# Reading a nanobody interface with a DUF6151 family protein

The target is a DUF6151 family protein from Chachezhania, possibly a single domain of it: MADLEPIRFSCDCGSVRGHIARSSKPGGTHVVCHCKHCRAAALWSGAPDPDPDGVGVFQTSADRVRFTEGQDKVTAIRLTPKGPFRWIASCCSAPLFNTASDPGVPFAGLIAARADDPAMLGKVRMHIFRPQPDGSSKWGGSPAVIVSMLTGLAAVRLSGRWKDTPLFDAATRKPLATPRLLTKDERATLYPPRAY

The starting binder is a nanobody (VHH): QVQLQESGGGLVQAGGSLRLSCAGSGRTSSIVFMAWFRQAPGKEREFVSSIFFRSSVKVYRDSVKGRFTIARDNAANAVYLQMNSLKPEDTAVYYCAAFDKIDYKFYWGQGTQVTVSS

Folding the sequences together gives this model.
């Protein structure tokens, strides 16, 4: 298969740059996450409050991520001890990607606002964790989209491609940077009430 | 570098009001939010309220909702905490804090004492 034009991304100040390699269009799944933690991360970065619209995430795999500039400025935070690694540009605190803590679970979710050309992400396929008045969460979208994402990740895991990523050392499984868990005080500021 | 200075603390009877101020100085252009924390003797520091500068979103500890109001004055580069219906359990040192996204750093003020007598 011929390689397609990659999806380019950058931080807010332009010092960190990279791309998502792809062999099909769009090359991942454009979703919108409404969970409180995605909202908290956006607020922490100085972005406008994403509630109620949610945070766009382009779900792909970590083996497709490449940095062309500023990889030495890529670091990570966690909002909770068991939460995903939230990769940021240390120069401007811009969120870049969310990943699992274990590279053997090889998802990488590009923060959609980081795409240089948002049209390349395709249309939104799902809304996840949409809060309801009764305190529950709702997912919207076709189950086939979930199956497609899981099948794609399983293929990356089984093929060994998950090892080929800048975000983790395959042999040691250590991340490119040790994630900093936000302090209790830092976290306390990030969870305003929902408007629903 | 950001420096924070609190003011407006004092002694007040239960049911009374106080207004705390926090003035930021130095390089303040990349502050994302400012917050109030408090610490009573022998207790852990606890969150009180915060305001996000770009979104104007406000967060409150449940025990102060409806009694305390946080507001920002962009011109003075300051944040205020209006504290109404004060209770003896509100007695603490109140600290201002700010997060700066370019420094990637959480800054603290020196604190101001609030004492609520019964």
């Amino acid at each position: 298969m011929a390689d397609l034009e990659p999806i380019r991304f950058s931080c807010d100040c332009g010092s960190v740059r990279g791309h998502i390699a792809r062999s099909s269009k769009p090359g991942g799944t454009h979703v919108v996450c409404h969970c409180k933690h995605c909202r908290a991360a956006a607020l922490w970065s100085g972005a406008p409050d994403p509630d109620p619209d949610g945070v766009g995430v382009f779900q792909t795999s970590a083996d497709r991520v490449r940095f062309t500039e500023g990889q030495d400025k890529v670091t990570a935070i966690r909002l909770t001890p068991k939460g995903p690694f939230r990769w940021i540009a240390s120069c401007c605190s811009a969120p870049l990607f969310n990943t699992a803590s274990d590279p053997g679970v090889p998802f990488a979710g590009l923060i959609a606002a980081r795409a240089d050309d948002p049209a390349m992400l395709g249309k939104v396929r799902m809304h996840i964790f949409r809060p309801q008045p009764d305190g529950s969460s709702k997912w919207g979208g076709s189950p086939a989209v979930i199956v497609s994402m899981l099948t794609g990740l399983a293929a990356v895991r089984l093929s060994g491609r998950w090892k080929d990523t800048p975000l983790f050392d395959a042999a040691t499984r250590k991340p490119l940077a040790t994630p900093r868990l936000l302090t209790k005080d830092e976290r306390a500021t990030l969870y305003p009430p929902r408007a629903y | 570098q950001v420096q924070l200075q609190e003011s407006g603390g004092g002694l007040v009877q239960a049911g009374g009001s106080l207004r705390l101020s926090c003035a930021g100085s130095g390089r303040t252009s990349s502050i994302v939010f400012m917050a109030w924390f408090r610490q009573a003797p022998g207790k852990e520091r606890e969150f009180v309220s915060s305001i996000f500068f770009r979104s104007s979103v406000k967060v409150y500890r449940d025990s102060v909702k409806g009694r305390f109001t946080i507001a920002r004055d962009n011109a003075a580069n300051a944040v205020y905490l209006q504290m109404n219906s004060l209770k003896p359990e509100d007695t603490a040192v109140y600290y201002c804090a700010a997060f700066d996204k370019i420094d990637y750093k959480f800054y603290w003020g020196q604190g101001t004492q609030v004492t609520v007598s019964s």

The site on the target takes in Leu43 through Asp49, the neighbourhood of Ile88 through Ser93, and a helix and loop running from Lys184 to Pro193. The nanobody meets it with all three CDR loops and part of its framework. Numbering is sequential along each chain and follows no antibody scheme.

Every structure and every verdict on binding here comes from computation, not from experiment. Each step makes one change to the current lead, the best design so far, and is compared with it.

## Step 1: K101R

Lys101, in the binder's CDR3, hydrogen-bonds through its backbone to target Ser93. With arginine here, the design ranks lower.

Arg101 keeps that bond, rests against Ser93 and adds a hydrogen bond to the backbone of target Cys92. Binder Tyr104 meanwhile trades target Ile77 for Ser90. These contacts do not explain the decline, and lysine stays.

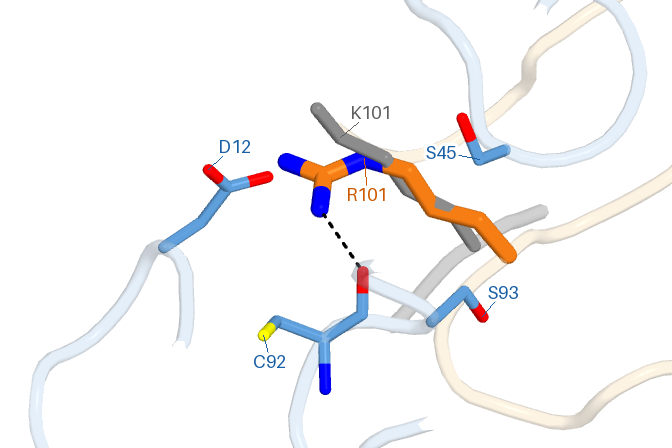
K101R near target Cys92 and Ser93, with the old side chain in gray, the new one in orange and target residues in blue. Each close-up shows one of several predicted models, with close polar atoms joined by dashes; the text goes by what most predictions agree on, which may be fewer bonds.

## Step 2: F52Y

Phe52 in CDR2 lies against target Leu43, Thr189 and Leu190. Tyrosine adds just a hydroxyl, and predicted affinity falls sharply.

Tyr52 keeps these neighbours and hydrogen-bonds to the Thr189 backbone, while binder Ile102 loses target Cys92. In such a nonpolar spot, stripping water from the hydroxyl may cost more than the bond repays. The change is dropped.

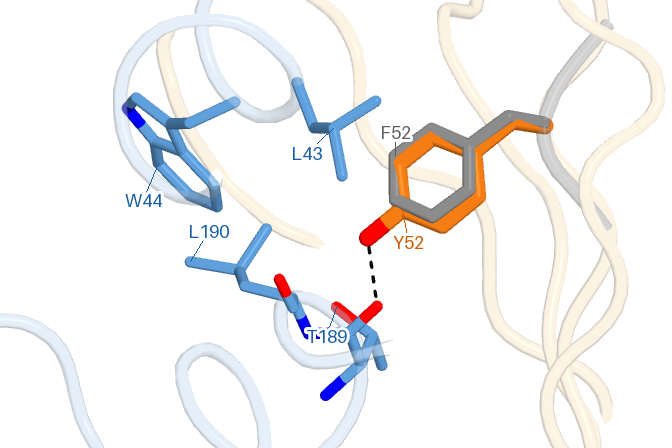
F52Y among target Leu43, Trp44, Thr189 and Leu190.

## Step 3: K101N

Lys101, with its backbone bond to target Ser93, now becomes the shorter, neutral asparagine. The ranking is essentially unchanged.

Asn101 retains the bond and adds others to the backbone of target Trp44 and Ser45, while peripheral contacts come and go. A positive charge seems dispensable here, but the extra bonds bring no net benefit, so the starting design remains the current lead.

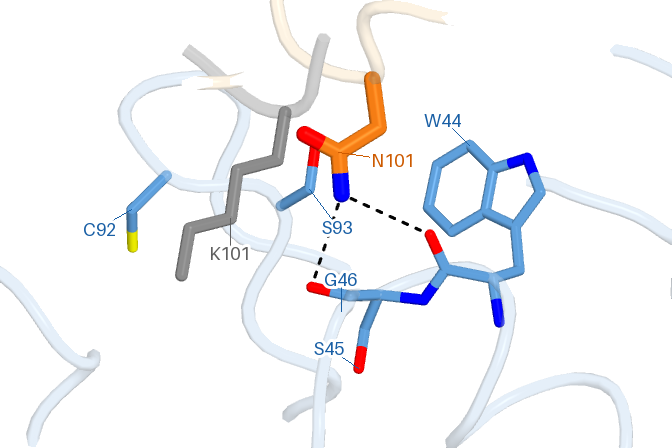
K101N beside target Trp44, Ser45 and Ser93.

## Step 4: V57A

Val57 in CDR2 touches target Asp49 and Pro192. Trimming it to alanine makes the design less likely to bind, by the model.

Ala57 still reaches Pro192 but not Asp49. Valine's branches probably help fill the space between these two target loops, and valine is retained.

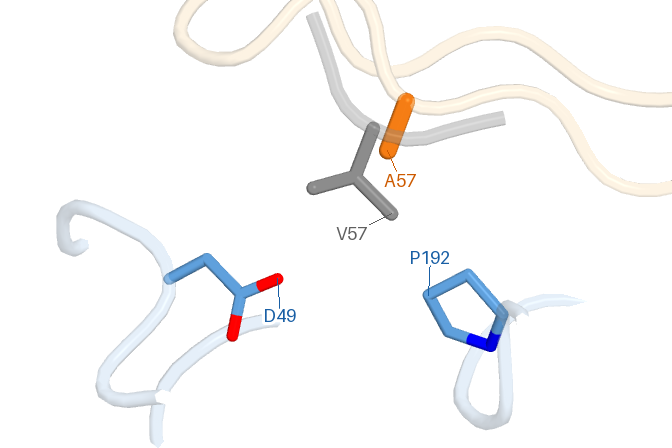
V57A with target Asp49 and Pro192.

## Step 5: F99W

Phe99 in CDR3 leans on target Trp44. When it becomes tryptophan, the modelled interface improves.

Trp99 keeps the contact and adds a hydrogen bond to the Trp44 backbone, although binder Tyr104 lets go of target Ile77. The indole offers both a broader surface and an NH donor, and either could help. F99W is carried forward in the current lead.

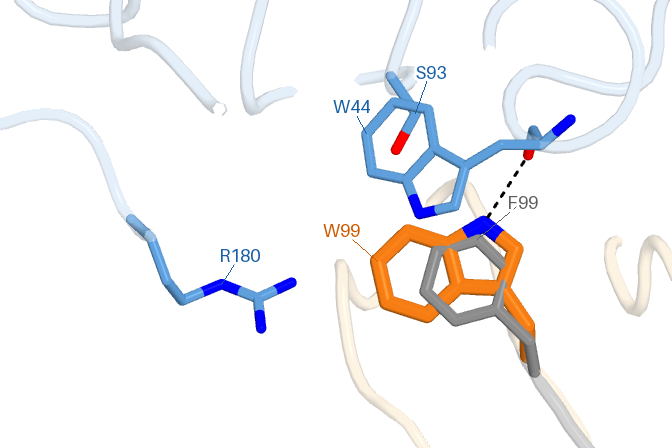
F99W near target Trp44, Ser93 and Arg180.

## Step 6: W99Y

Binder Trp99, which touches target Trp44 and bonds to its backbone, is exchanged for tyrosine. Predicted affinity falls.

Tyr99 also touches and hydrogen-bonds to Trp44, and binder Phe33 gains contact with that residue. However, binder Tyr104 loses Trp44 and Ile102 loses target Cys92. The smaller ring may support the surrounding CDR3 less well, so tryptophan stays.

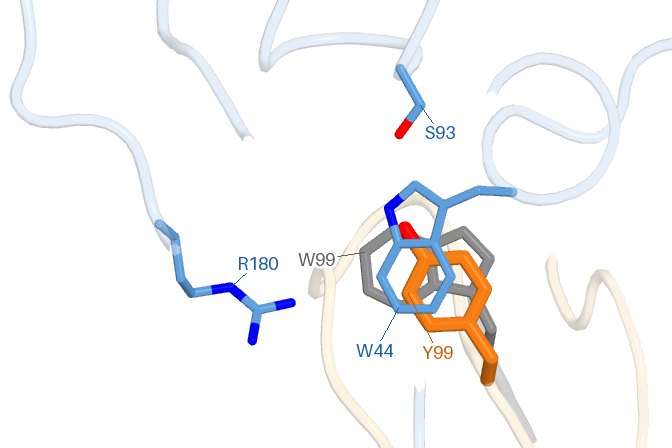
W99Y near target Trp44, Ser93 and Arg180.

## Step 7: F52V

Valine replaces binder Phe52, the ring that meets target Leu43, Thr189 and Leu190. This design ranks far lower.

Val52 holds no lasting contact with the target, and a new hydrogen bond from binder Ser55 to the target's Asp49 backbone does not compensate. Being nonpolar is apparently not enough, since the side chain must also reach the patch. Phenylalanine is kept.

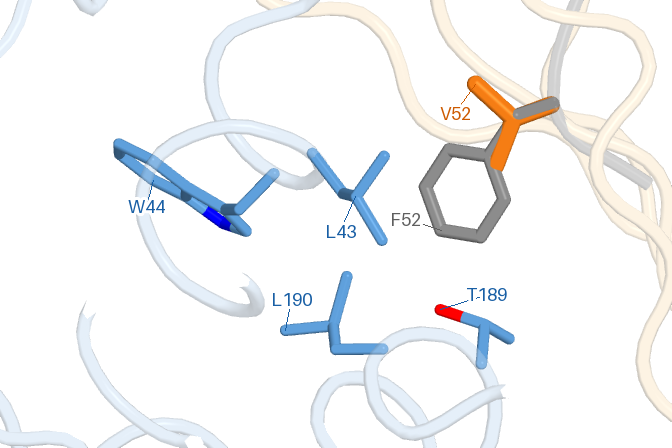
F52V with target Leu43, Trp44, Thr189 and Leu190.

## Step 8: S55L

Ser55 in CDR2 sits against target Asp49. With leucine in its place, the modelled interface deteriorates.

Despite its size, Leu55 only grazes target Pro48 and Asp49. A greasy side chain is probably a poor neighbour for the carboxylate, and the current lead keeps its serine.

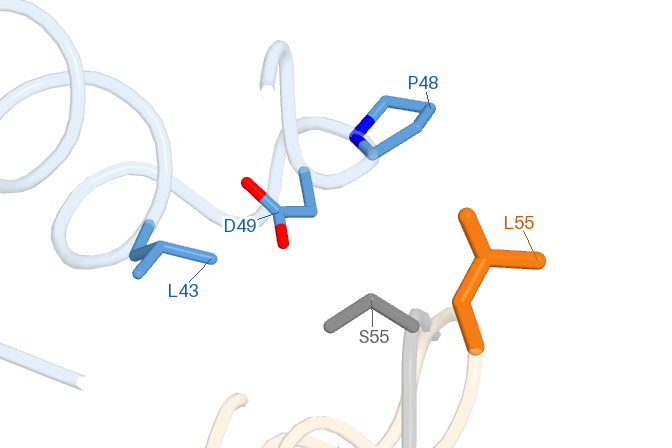
S55L near target Leu43, Pro48 and Asp49.

## Step 9: F52Y

Tyrosine is tried again for Phe52, against target Leu43, Thr189 and Leu190, this time with Trp99 in the binder. Predicted affinity drops steeply.

Tyr52 again keeps its neighbours and bonds to the Thr189 backbone, and the change is again discarded. No other contact is lost this time, which points to the hydroxyl itself as the likely burden.

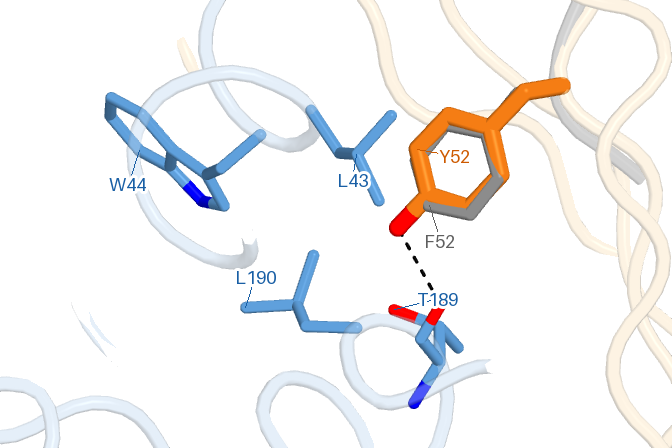
F52Y in the Trp99 design, with target Leu43, Thr189 and Leu190.

## Step 10: K101S

Binder Lys101, whose backbone bonds to target Ser93, is shortened to serine. By the model, the result is much less likely to bind.

The bond survives, binder Ser55 gains target Pro48, and binder Ile102 loses target Cys92. Every residue tried at 101 makes the same backbone bond, so it cannot explain their differences. Serine may alter how CDR3 sits, but the cause is unclear. Lysine remains.

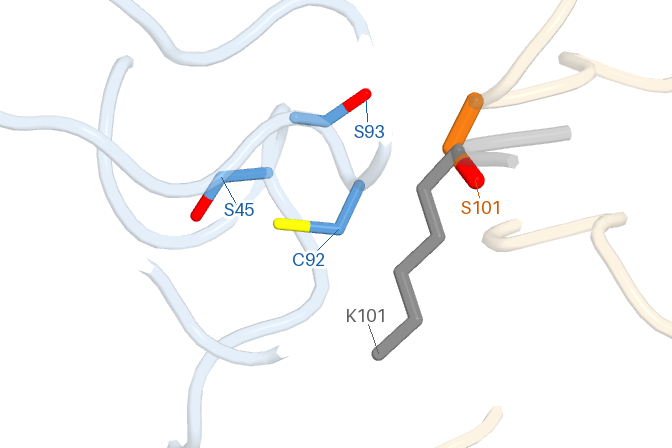
K101S beside target Ser45, Cys92 and Ser93.

## Step 11: W99Q

Glutamine takes the place of binder Trp99, which rests on target Trp44 and bonds to its backbone. The design ranks below the current lead.

Gln99 preserves both interactions, yet as with tyrosine, binder Tyr104 loses Trp44 and Ile102 loses target Cys92, despite some gains elsewhere. This suggests that the indole's bulk matters more than its hydrogen bond. Trp99 is retained.

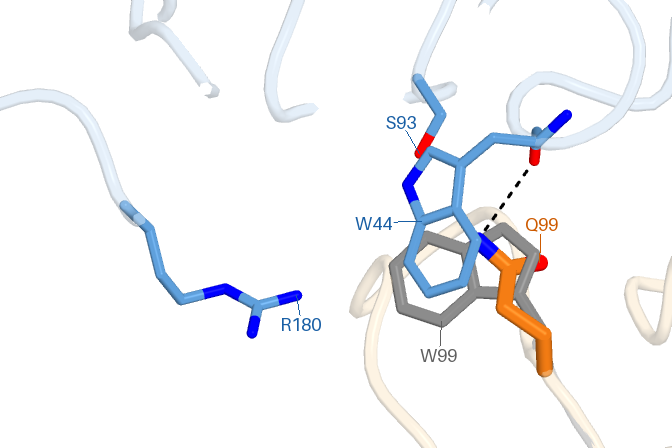
W99Q near target Trp44, Ser93 and Arg180.

## Step 12: Y104I

Tyr104 in CDR3 contacts target Trp44 and Ile88. On changing it to isoleucine, predicted affinity rises.

Ile104 keeps Trp44 and exchanges Ile88 for Ser90. Binder Trp99 gains target Glu186 but loses its bond to the Trp44 backbone, and binder Ile102 loses Cys92, so neither lost contact is essential. A compact nonpolar side chain may fit beside Trp44 more easily than a long ring with a polar tip. Y104I joins F99W in the current lead.

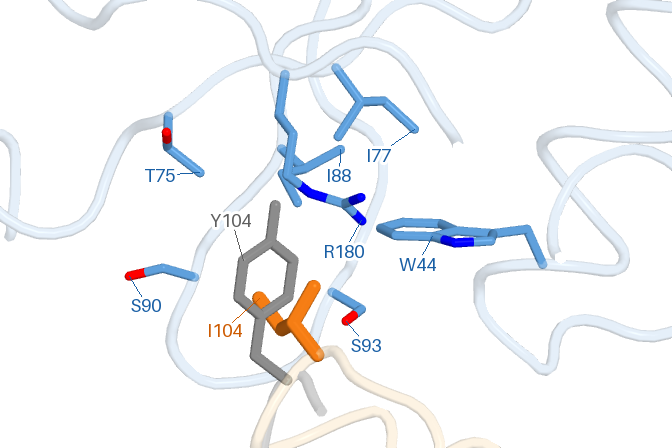
Y104I among target Trp44, Ile88 and Ser90.

## Step 13: V59I

Val59 in CDR2 rests on target Tyr191 and Pro192. Lengthening it to isoleucine leaves predicted affinity about level.

Ile59 additionally reaches target Leu190, and binder Val57 picks up target Leu43. There seems to be room for the extra carbon but little reward, and the change is not adopted.

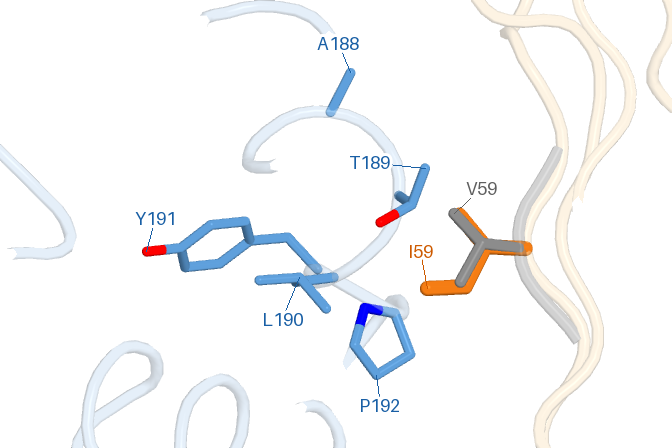
V59I beside target Leu190, Tyr191 and Pro192.

## Step 14: K58T

Lys58 in CDR2 only brushes target Pro192 and Pro193. With threonine, the design ranks about the same.

Thr58 is equally marginal, which probably explains why losing length and charge matters so little. The current lead stands.

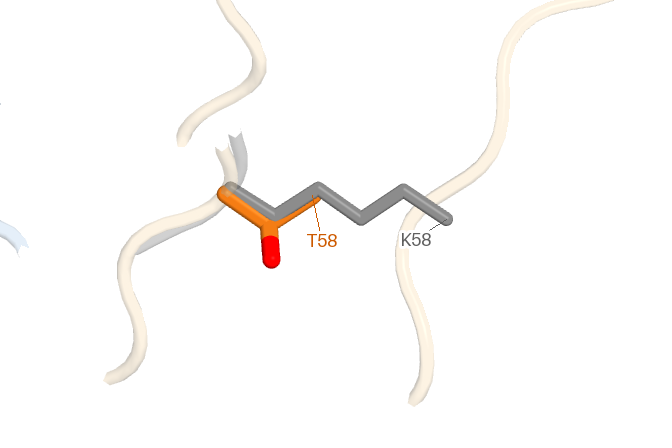
K58T, with no target residue close enough to be drawn.

## Step 15: V32T

Val32 in CDR1 touches target Gly46. Threonine, similar in shape but polar, leaves the modelled interface neither better nor worse.

Thr32 holds the same contact, while binder Ser55 and Val57 gain target Pro48 and Leu43, respectively. This spot appears to tolerate a hydroxyl in place of a methyl, but the change is not carried forward.

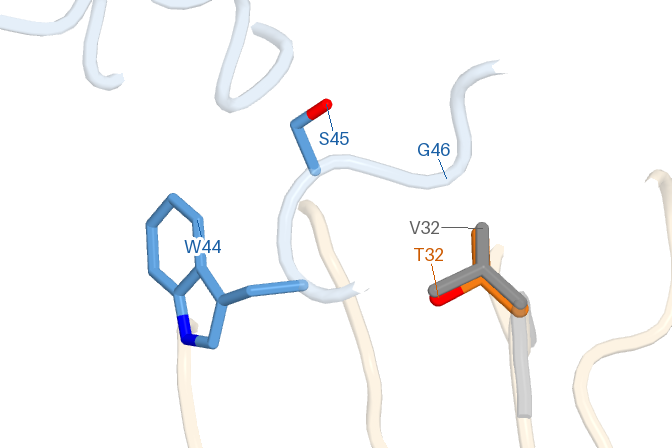
V32T near target Trp44, Ser45 and Gly46.

## What this target wants from a binder

The best design overall carries F99W and Y104I: QVQLQESGGGLVQAGGSLRLSCAGSGRTSSIVFMAWFRQAPGKEREFVSSIFFRSSVKVYRDSVKGRFTIARDNAANAVYLQMNSLKPEDTAVYYCAAWDKIDIKFYWGQGTQVTVSS

It ranks far above the start, and its interface is predicted with confidence.

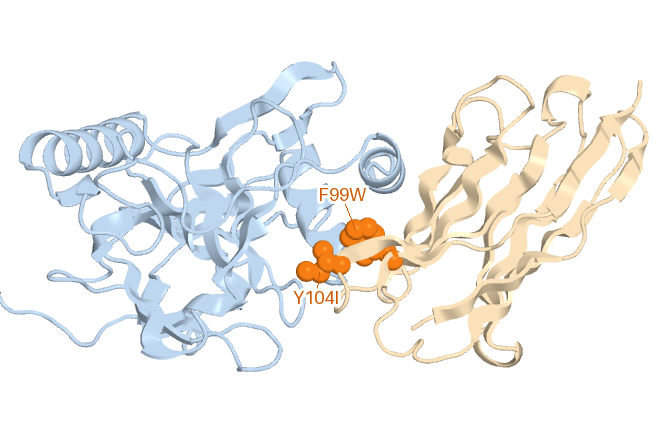
The final complex, with the target in pale blue, the binder in pale orange and the side chains that differ from the start as orange spheres.

The predictions favor nonpolar side chains of the right size at two patches. Target Leu43, Thr189 and Leu190 call for phenylalanine at binder position 52, while target Trp44 is best served by tryptophan at 99 with isoleucine at 104.

Around these, the predictions favor keeping Val57 between target Asp49 and Pro192, a small polar Ser55 beside Asp49, and Lys101 near target Ser93, where asparagine did comparably in the starting design. Binder positions 32, 58 and 59 tolerate the substitutions tried. Binder Phe33, Phe37 and Phe47 around target Thr189, and the salt bridge from binder Arg45 to target Asp185, also support the modelled interface, though none was varied.

By the model, a binder should avoid tyrosine or valine at 52, tyrosine or glutamine at 99, serine or arginine at 101, leucine at 55 and alanine at 57. On this surface, fit appears to count for more than an added hydrogen bond.